User: The target is a putative Fis family transcriptional regulator from Shewanella, possibly a single domain of it: MKKSDKKIEHNIREALTQVCETALENVEGFEWLTHRVHYGNVAGSIQITCVFGSSSELSSAKSAQHDEYLYQLIKLALSSIDIDIKDIKRHVSFECEDPYTKSKRTLCDVSDLA
The starting nanobody, numbered sequentially, is: QVQLVESGGGLVQPGGSLRLSCAASGSISRLLYVGWYRQAPGEQRESVASMNVFGVTDYADSVKGRFTISRDNAKNTVALQMNSLKPEDTAVYYCHAEGFGRGGPVEYWGQGTQVTVSS

Backbone model:
């Protein structure tokens, strides 16, 4: 890992830690987030996953527009370290921890359950 | 929706102090920015002080070291402590907040409070 990559990773982790702490205080059901990035193209490749405790908590958060809040928080935090994301929704996903679907990535969008 | 109402303006001598307060209807803990702008007659509105949701502050160079922004989420208030006031600080001061909505950031403005620094 290059010296400049270590600095970028440190800045990303610090910024996203602030997002996580803010979300834990303000977004019911939010539990943690993770990120992935390729240092050759940080703004194009960064992916953030926000994890909720259950599908019902994620659905409630979307009804309260907390998904939009999280998009804006992440965008603001990354912008503060000079990572400007054109379309933040392409870089953020939401998952939940559901005991019944633990062997797969949890499906949190309830729109196909009609 | 957030509504903002300023108070604390007035007439003060050079070197004096004033504390502006901004009462918000609604929680300011979910705003992205809160801050203060000012506009003197015949001039463009300028940013004076801001605080982002993470508590990081930014100040115009002309007020650094003299003005302090703070917020109290429990009281839904934003304050601007203004010390060592100069005639150049004479302006209408506006409380400002930027929050979120369905289409992205939304701005909120107060009606303004007059600050006059004069001998």
């Amino acid at each position: 890992m290059k010296k400049s990559d270590k600095k970028i990773e440190h800045n990303i982790r610090e910024a996203l830690t602030q997002v996580c702490e803010t979300a834990l205080e303000n977004v019911e059901g939010f539990e943690w987030l993770t990120h992935r990035v390729h240092y050759g193209n940080v703004a194009g490749s960064i992916q953030i996953t926000c994890v909720f405790g259950s599908s019902s908590e994620l659905s409630s958060a979307k009804s309260a527009q907390h998904d939009e809040y999280l998009y804006q928080l992440i965008k603001l935090a990354l912008s503060s370290i000079d990572i400007d994301i054109k379309d933040i929704k392409r870089h953020v996903s939401f998952e939940c921890e559901d005991p019944y679907t633990k062997s797969k990535r949890t499906l949190c969008d309830v729109s196909d359950l009609a | 929706q957030v509504q903002l109402v300023e108070s604390g303006g007035g007439l003060v001598q050079p070197g004096g102090s004033l504390r502006l307060s901004c009462a918000a209807s609604g929680s300011i803990s979910r705003l992205l920015y809160v801050g203060w702008y000012r506009q003197a007659p015949g001039e463009q509105r300028e940013s004076v002080a801001s605080m982002n949701v993470f508590g990081v502050t930014d100040y115009a160079d002309s007020v650094k070291g003299r003005f302090t922004i703070s917020r109290d989420n429990a009281k839904n208030t934003v304050a601007l402590q203004m010390n060592s006031l100069k005639p150049e600080d004479t302006a209408v001061y506006y409380c400002h907040a930027e929050g979120f909505g369905r289409g992205g950031p939304v701005e909120y403005w107060g009606q303004g409070t007059q600050v006059t620094v004069s001998s």

Expert: All structures and binding changes here are computational predictions, unconfirmed by measurement.

User: The first mutant is G101R+R102Y, in CDR3. Both original residues graze the target's Gln65. What happens?

Expert: It scores far below the starting design, which remains the reference. No reliable pose emerges, so contacts cannot explain the loss, though an arginine may restrict a loop that needs glycine's flexibility.

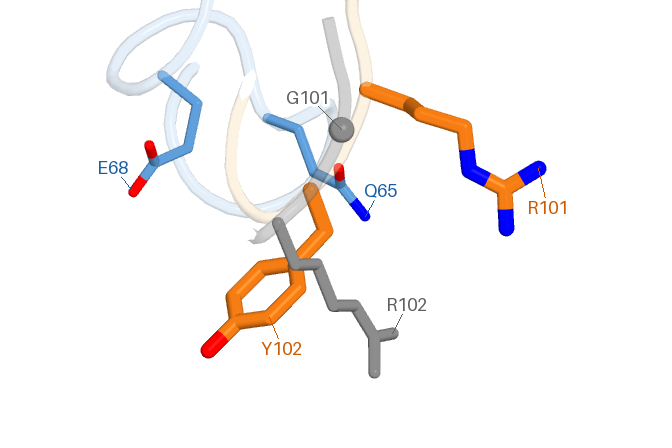
G101R+R102Y beside target Gln65 and Glu68, with old side chains gray, new ones orange and target residues blue. In every panel, a dashed line is a polar contact in that particular model; the description keeps to bonds found in a majority of the models.

User: What about R102P+G103S? Arg102 grazes target Gln65, while Gly103 has no stable contact.

Expert: The pair is predicted to be beneficial and becomes the reference. Pro102 brushes target Ala64, and the Ser103 backbone hydrogen-bonds to Gln65. Proline may stiffen the loop in a useful shape, but neither substitution is tested alone.

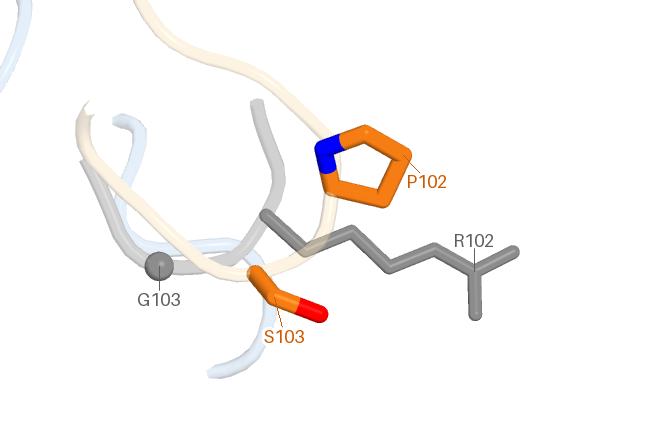
R102P+G103S, with no target residue near enough to draw.

User: Next is F54M+S103Y. Phe54, in CDR2, lies against the target's helical residues Gln18, Val19, Leu73, Leu76 and Ala77, and Ser103 makes that backbone bond.

Expert: This is predicted to be highly damaging, and the binder cannot be placed confidently. Flexible methionine may fill that largely hydrophobic patch less well than a flat ring, although Tyr103 could also be responsible.

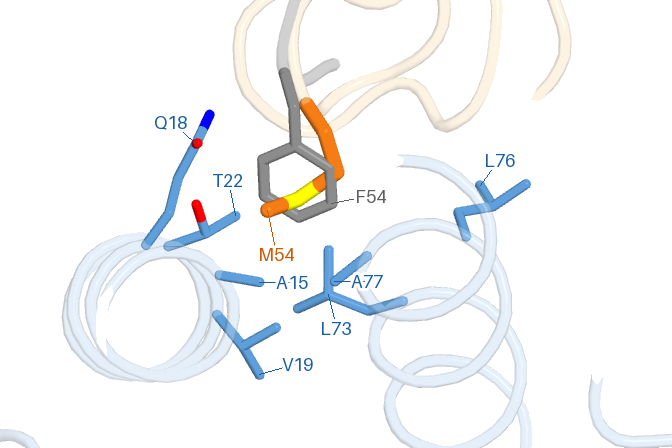
F54M among target Gln18, Val19, Leu73, Leu76 and Ala77.

User: And F54W+P102L? Phe54 covers that patch, and Pro102 brushes target Ala64.

Expert: The mutant scores far below the reference, with no dependable pose. Tryptophan might be too large for the site, or leucine might loosen CDR3.

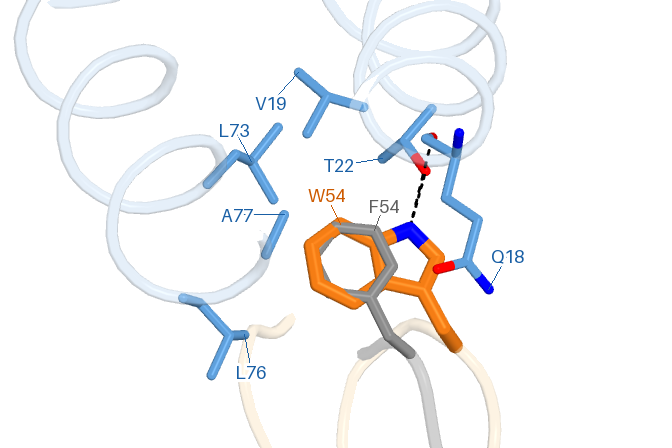
F54W near target Gln18, Val19, Leu73 and Leu76.

User: How does F54D+P102Q fare, replacing the same two residues?

Expert: It is predicted to be strongly deleterious, again without a convincing pose. Burying aspartate's charge among leucines and valine would probably be costly, and the proline is gone too.

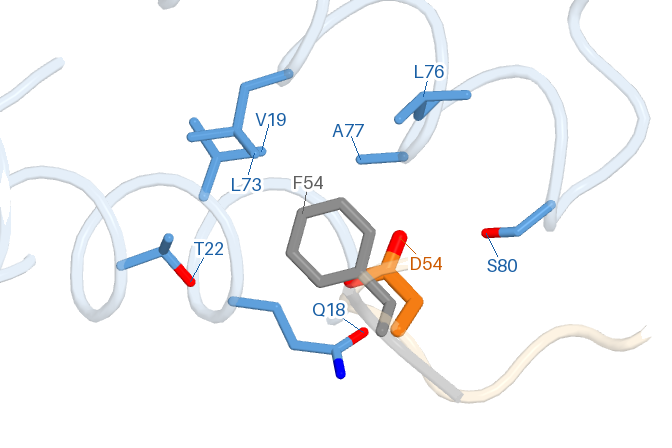
F54D near target Val19, Leu73, Leu76 and Ala77.

User: In CDR1, consider R30Y+L31G. Arg30 rests on target Asn26, His66 and Tyr69, hydrogen-bonding to His66 and the Asn26 backbone. Leu31 skims Tyr69.

Expert: The mutant is predicted to bind more weakly. Tyr30 reproduces arginine's contacts, while Gly31 has no steady partner. So little changes that the cause is unclear, though glycine could make the loop floppier.

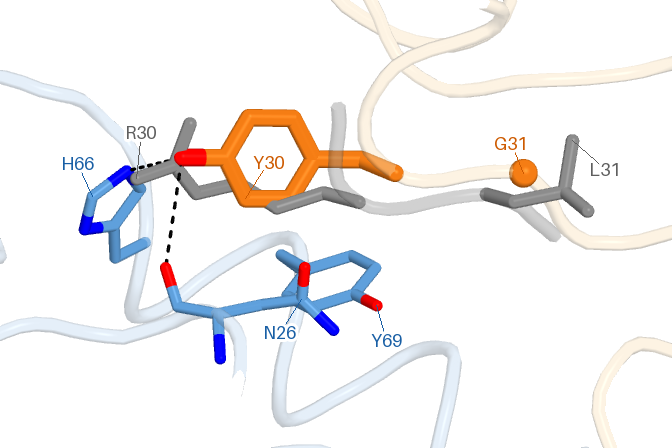
R30Y+L31G beside target Asn26, His66 and Tyr69.

User: What of Y33F+F54I? Tyr33, in CDR1, leans on target Leu76, which Phe54 also touches.

Expert: It scores far below the reference and yields no trustworthy pose. Both positions stay hydrophobic, so branched isoleucine's shape or the missing tyrosine hydroxyl may matter.

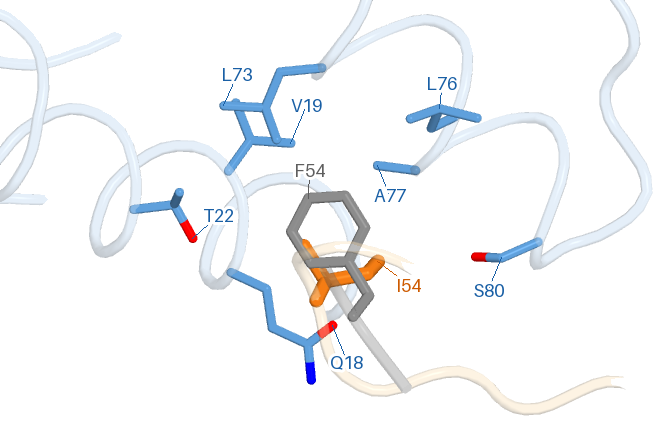
F54I facing target Val19, Leu73, Leu76 and Ala77.

User: Then comes L32F+Y33Q. Leu32 sits against target Tyr69 and Gln72, and Tyr33 against Leu76.

Expert: The modelled interface deteriorates sharply. Phe32 keeps leucine's partners, but Gln33 makes no lasting contact. Uncovering Leu76 may hurt, as may the extra bulk at 32.

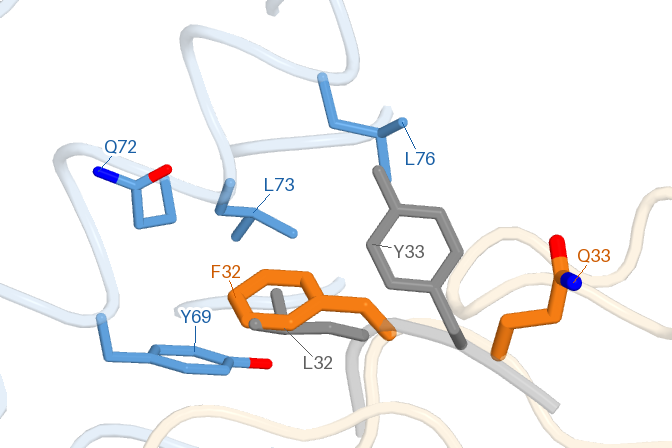
L32F+Y33Q beside target Tyr69, Gln72, Leu73 and Leu76.

User: And L32F+N52Y? Leu32 has those same partners, while Asn52, in CDR2, only skims target Leu76.

Expert: This is predicted to be very damaging. Phe32 now meets Gln72 and Leu76, Tyr52 settles on Leu76, and binder Val56 reaches target Ser80. However, binder Tyr33 loses Leu76 and Phe100 loses Gln72, suggesting that the new rings displace existing packing. Both mutants containing Phe32 fare badly, though it is never isolated.

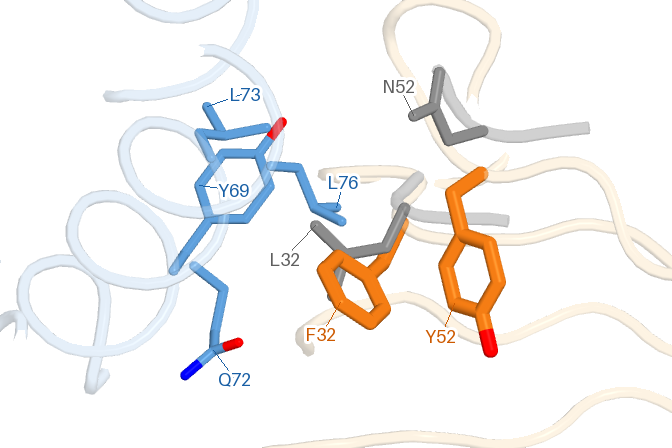
L32F+N52Y beside target Tyr69, Gln72, Leu73 and Leu76.

User: What does F54L+G104H do? Phe54 occupies its patch, and Gly104, in CDR3, grazes target Gln65.

Expert: It is predicted to bind much more weakly. Without a credible pose, the smaller side chain at 54 and the lost glycine are both suspects.

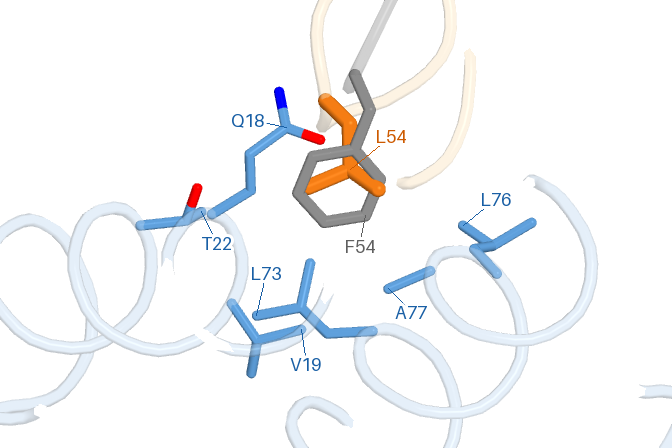
F54L among target Gln18, Val19, Leu73 and Leu76.

User: Suppose the pairing is L31E+F54L, where Leu31 skims target Tyr69?

Expert: That is predicted to be deleterious, though less severely. Leu54 retains target Gln18, Leu73, Leu76 and Ala77 but misses Val19. Glu31 finds no steady partner, and binder Arg30 loses its bond to the Asn26 backbone. Leucine seems to fill the patch incompletely, and the milder loss hints that His104 contributed to the previous result.

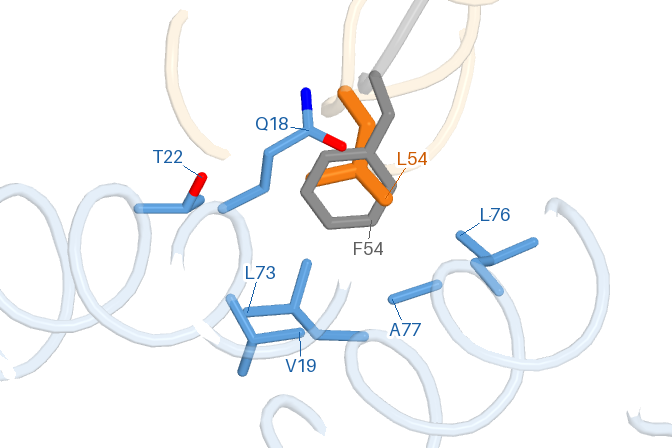
F54L facing target Val19, Leu73, Leu76 and Ala77.

User: Now G99D+F100Y, in CDR3. Gly99 has no stable contact, and Phe100 lies on target Glu68, Tyr69 and Gln72.

Expert: The modelled interface improves, and this becomes the reference, carrying Pro102 and Ser103 along. Tyr100 rests on Glu68 and Gln72, while Asp99 brushes Tyr69. Binder Arg30 gives up its hydrogen bonds to target Asn26 and His66, and Leu32 leaves Gln72, so the contacts do not explain the gain. A hydroxyl may simply suit the polar surroundings of position 100.

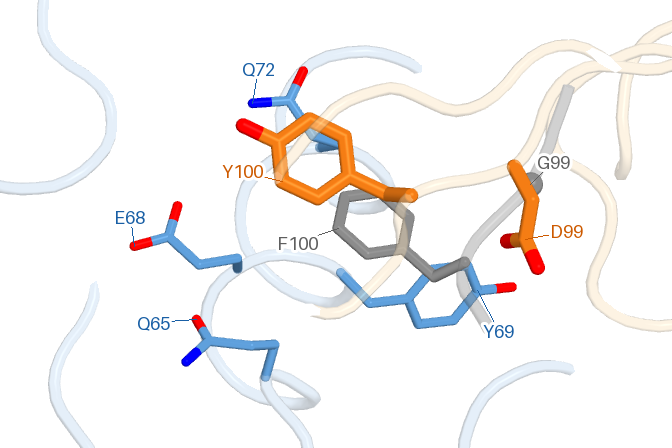
G99D+F100Y beside target Gln65, Glu68, Tyr69 and Gln72.

User: How about F54T+G101S? Phe54 still spans its patch, and Gly101 has no steady partner.

Expert: It scores far below the new reference. Thr54 reaches only target Gln18 and Ala77, and Ser101 adds no contact. Binder Leu32 picks up Leu76, while Asn52 trades Leu76 for a hydrogen bond to target Ser80. Threonine is probably too small to cover the hydrophobic surface.

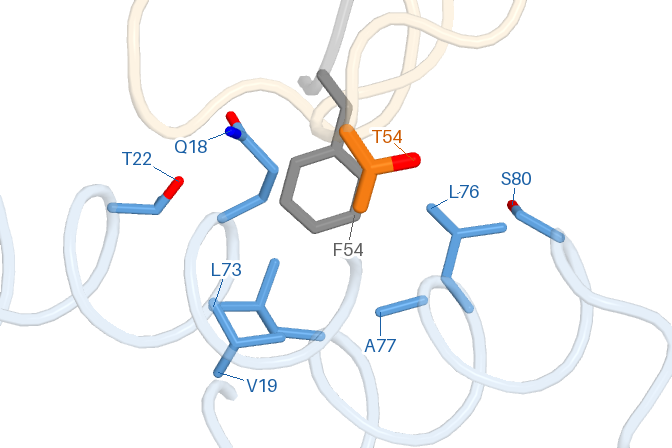
F54T near target Gln18, Val19, Leu73 and Ala77.

User: And F54L+Y100F? Phe54 is on its patch, and Tyr100 is against target Glu68 and Gln72.

Expert: The pair is predicted to be strongly deleterious. Leu54 again misses target Val19, and Phe100 keeps only Glu68. Binder Leu32 regains Gln72, but Asn52 loses Leu76. This fits a useful role for the tyrosine hydroxyl, although F54L clouds the comparison.

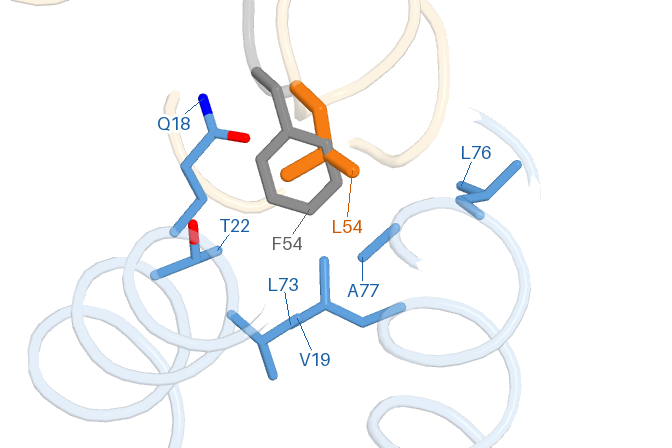
F54L beside target Gln18, Val19, Leu73 and Leu76.

User: What about R30F+N52T? Arg30 now lies along target Asn26 and Tyr69, with a backbone hydrogen bond to Tyr69, and Asn52 rests on Leu76.

Expert: The mutant is predicted to bind far more weakly. Both new residues preserve those contacts, leaving the drop unexplained. Arginine's positive charge might help near the target's acidic Glu25 and Glu68.

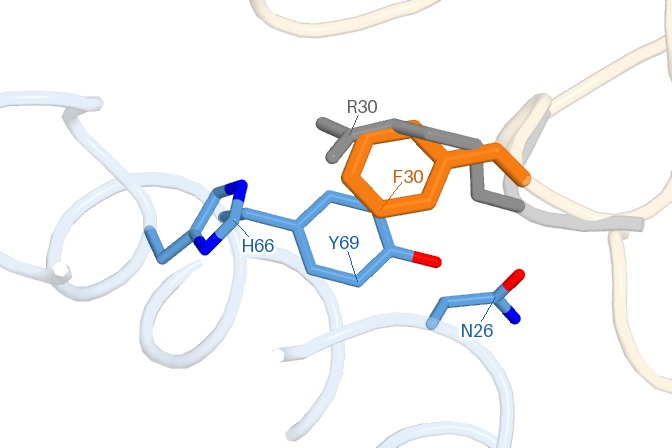
R30F beside target Asn26, His66 and Tyr69.

User: And R30Q+F54L, with Arg30 and Phe54 starting from those same contacts?

Expert: The modelled interface deteriorates greatly. Gln30 stays on target Asn26 and Tyr69 without the backbone bond, and Leu54 misses both Val19 and Leu76. Binder Asn52 also loses Leu76, while Tyr33 gains it and Leu32 gains Gln72. A poorly filled patch is a likely contributor, perhaps alongside the lost charge.

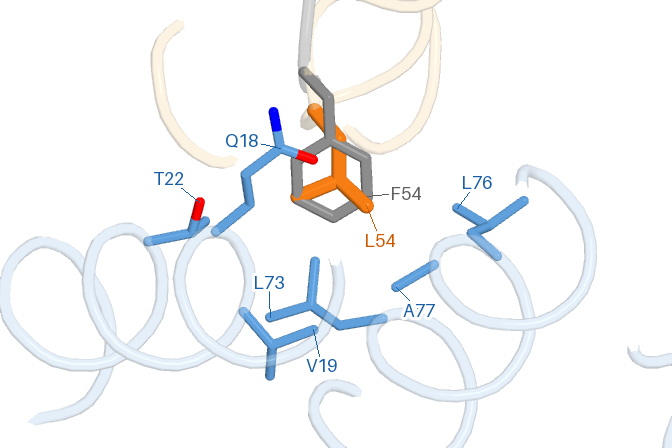
F54L near target Val19, Leu73, Leu76 and Ala77.

User: Which design comes out best?

Expert: The one carrying G99D+F100Y+R102P+G103S. It scores far above the start, with a moderately confident predicted interface: QVQLVESGGGLVQPGGSLRLSCAASGSISRLLYVGWYRQAPGEQRESVASMNVFGVTDYADSVKGRFTISRDNAKNTVALQMNSLKPEDTAVYYCHAEDYGPSGPVEYWGQGTQVTVSS

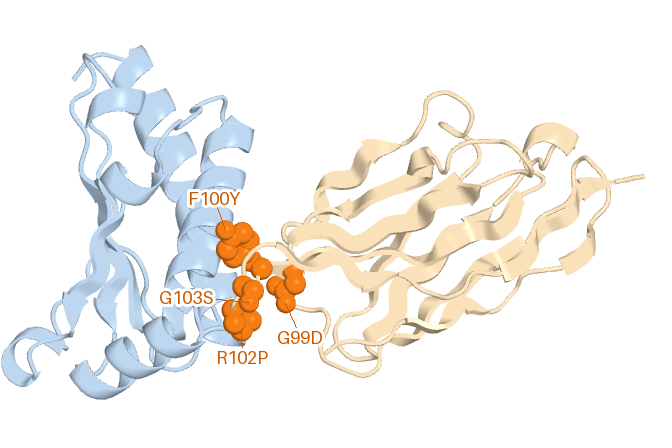
The final complex, with the target pale blue, the binder pale orange and the substituted side chains as orange spheres.

User: What does this target want from a binder?

Expert: The predictions favor phenylalanine at binder position 54, covering target Gln18, Val19, Leu73, Leu76 and Ala77, flanked by Val53 on Leu73 and Asn52 on Leu76. Every mutant replacing it, whether with a smaller, larger or charged residue, scores lower.

In CDR1, they favor Ser29 hydrogen-bonding to target Asn26, the long, positive Arg30 along Asn26 and Tyr69, and a moderately sized hydrophobic Leu32 on Tyr69. In CDR3, they favor a polar aromatic, Tyr100, against target Glu68 and Gln72, together with Asp99, Ser103 and a rigid Pro102 against Gln65.

They argue against adding rings at binder positions 32 and 52, or replacing Leu31, Tyr33 or the glycines at 101 and 104. Since all substitutions come in pairs, each single-position preference remains an inference.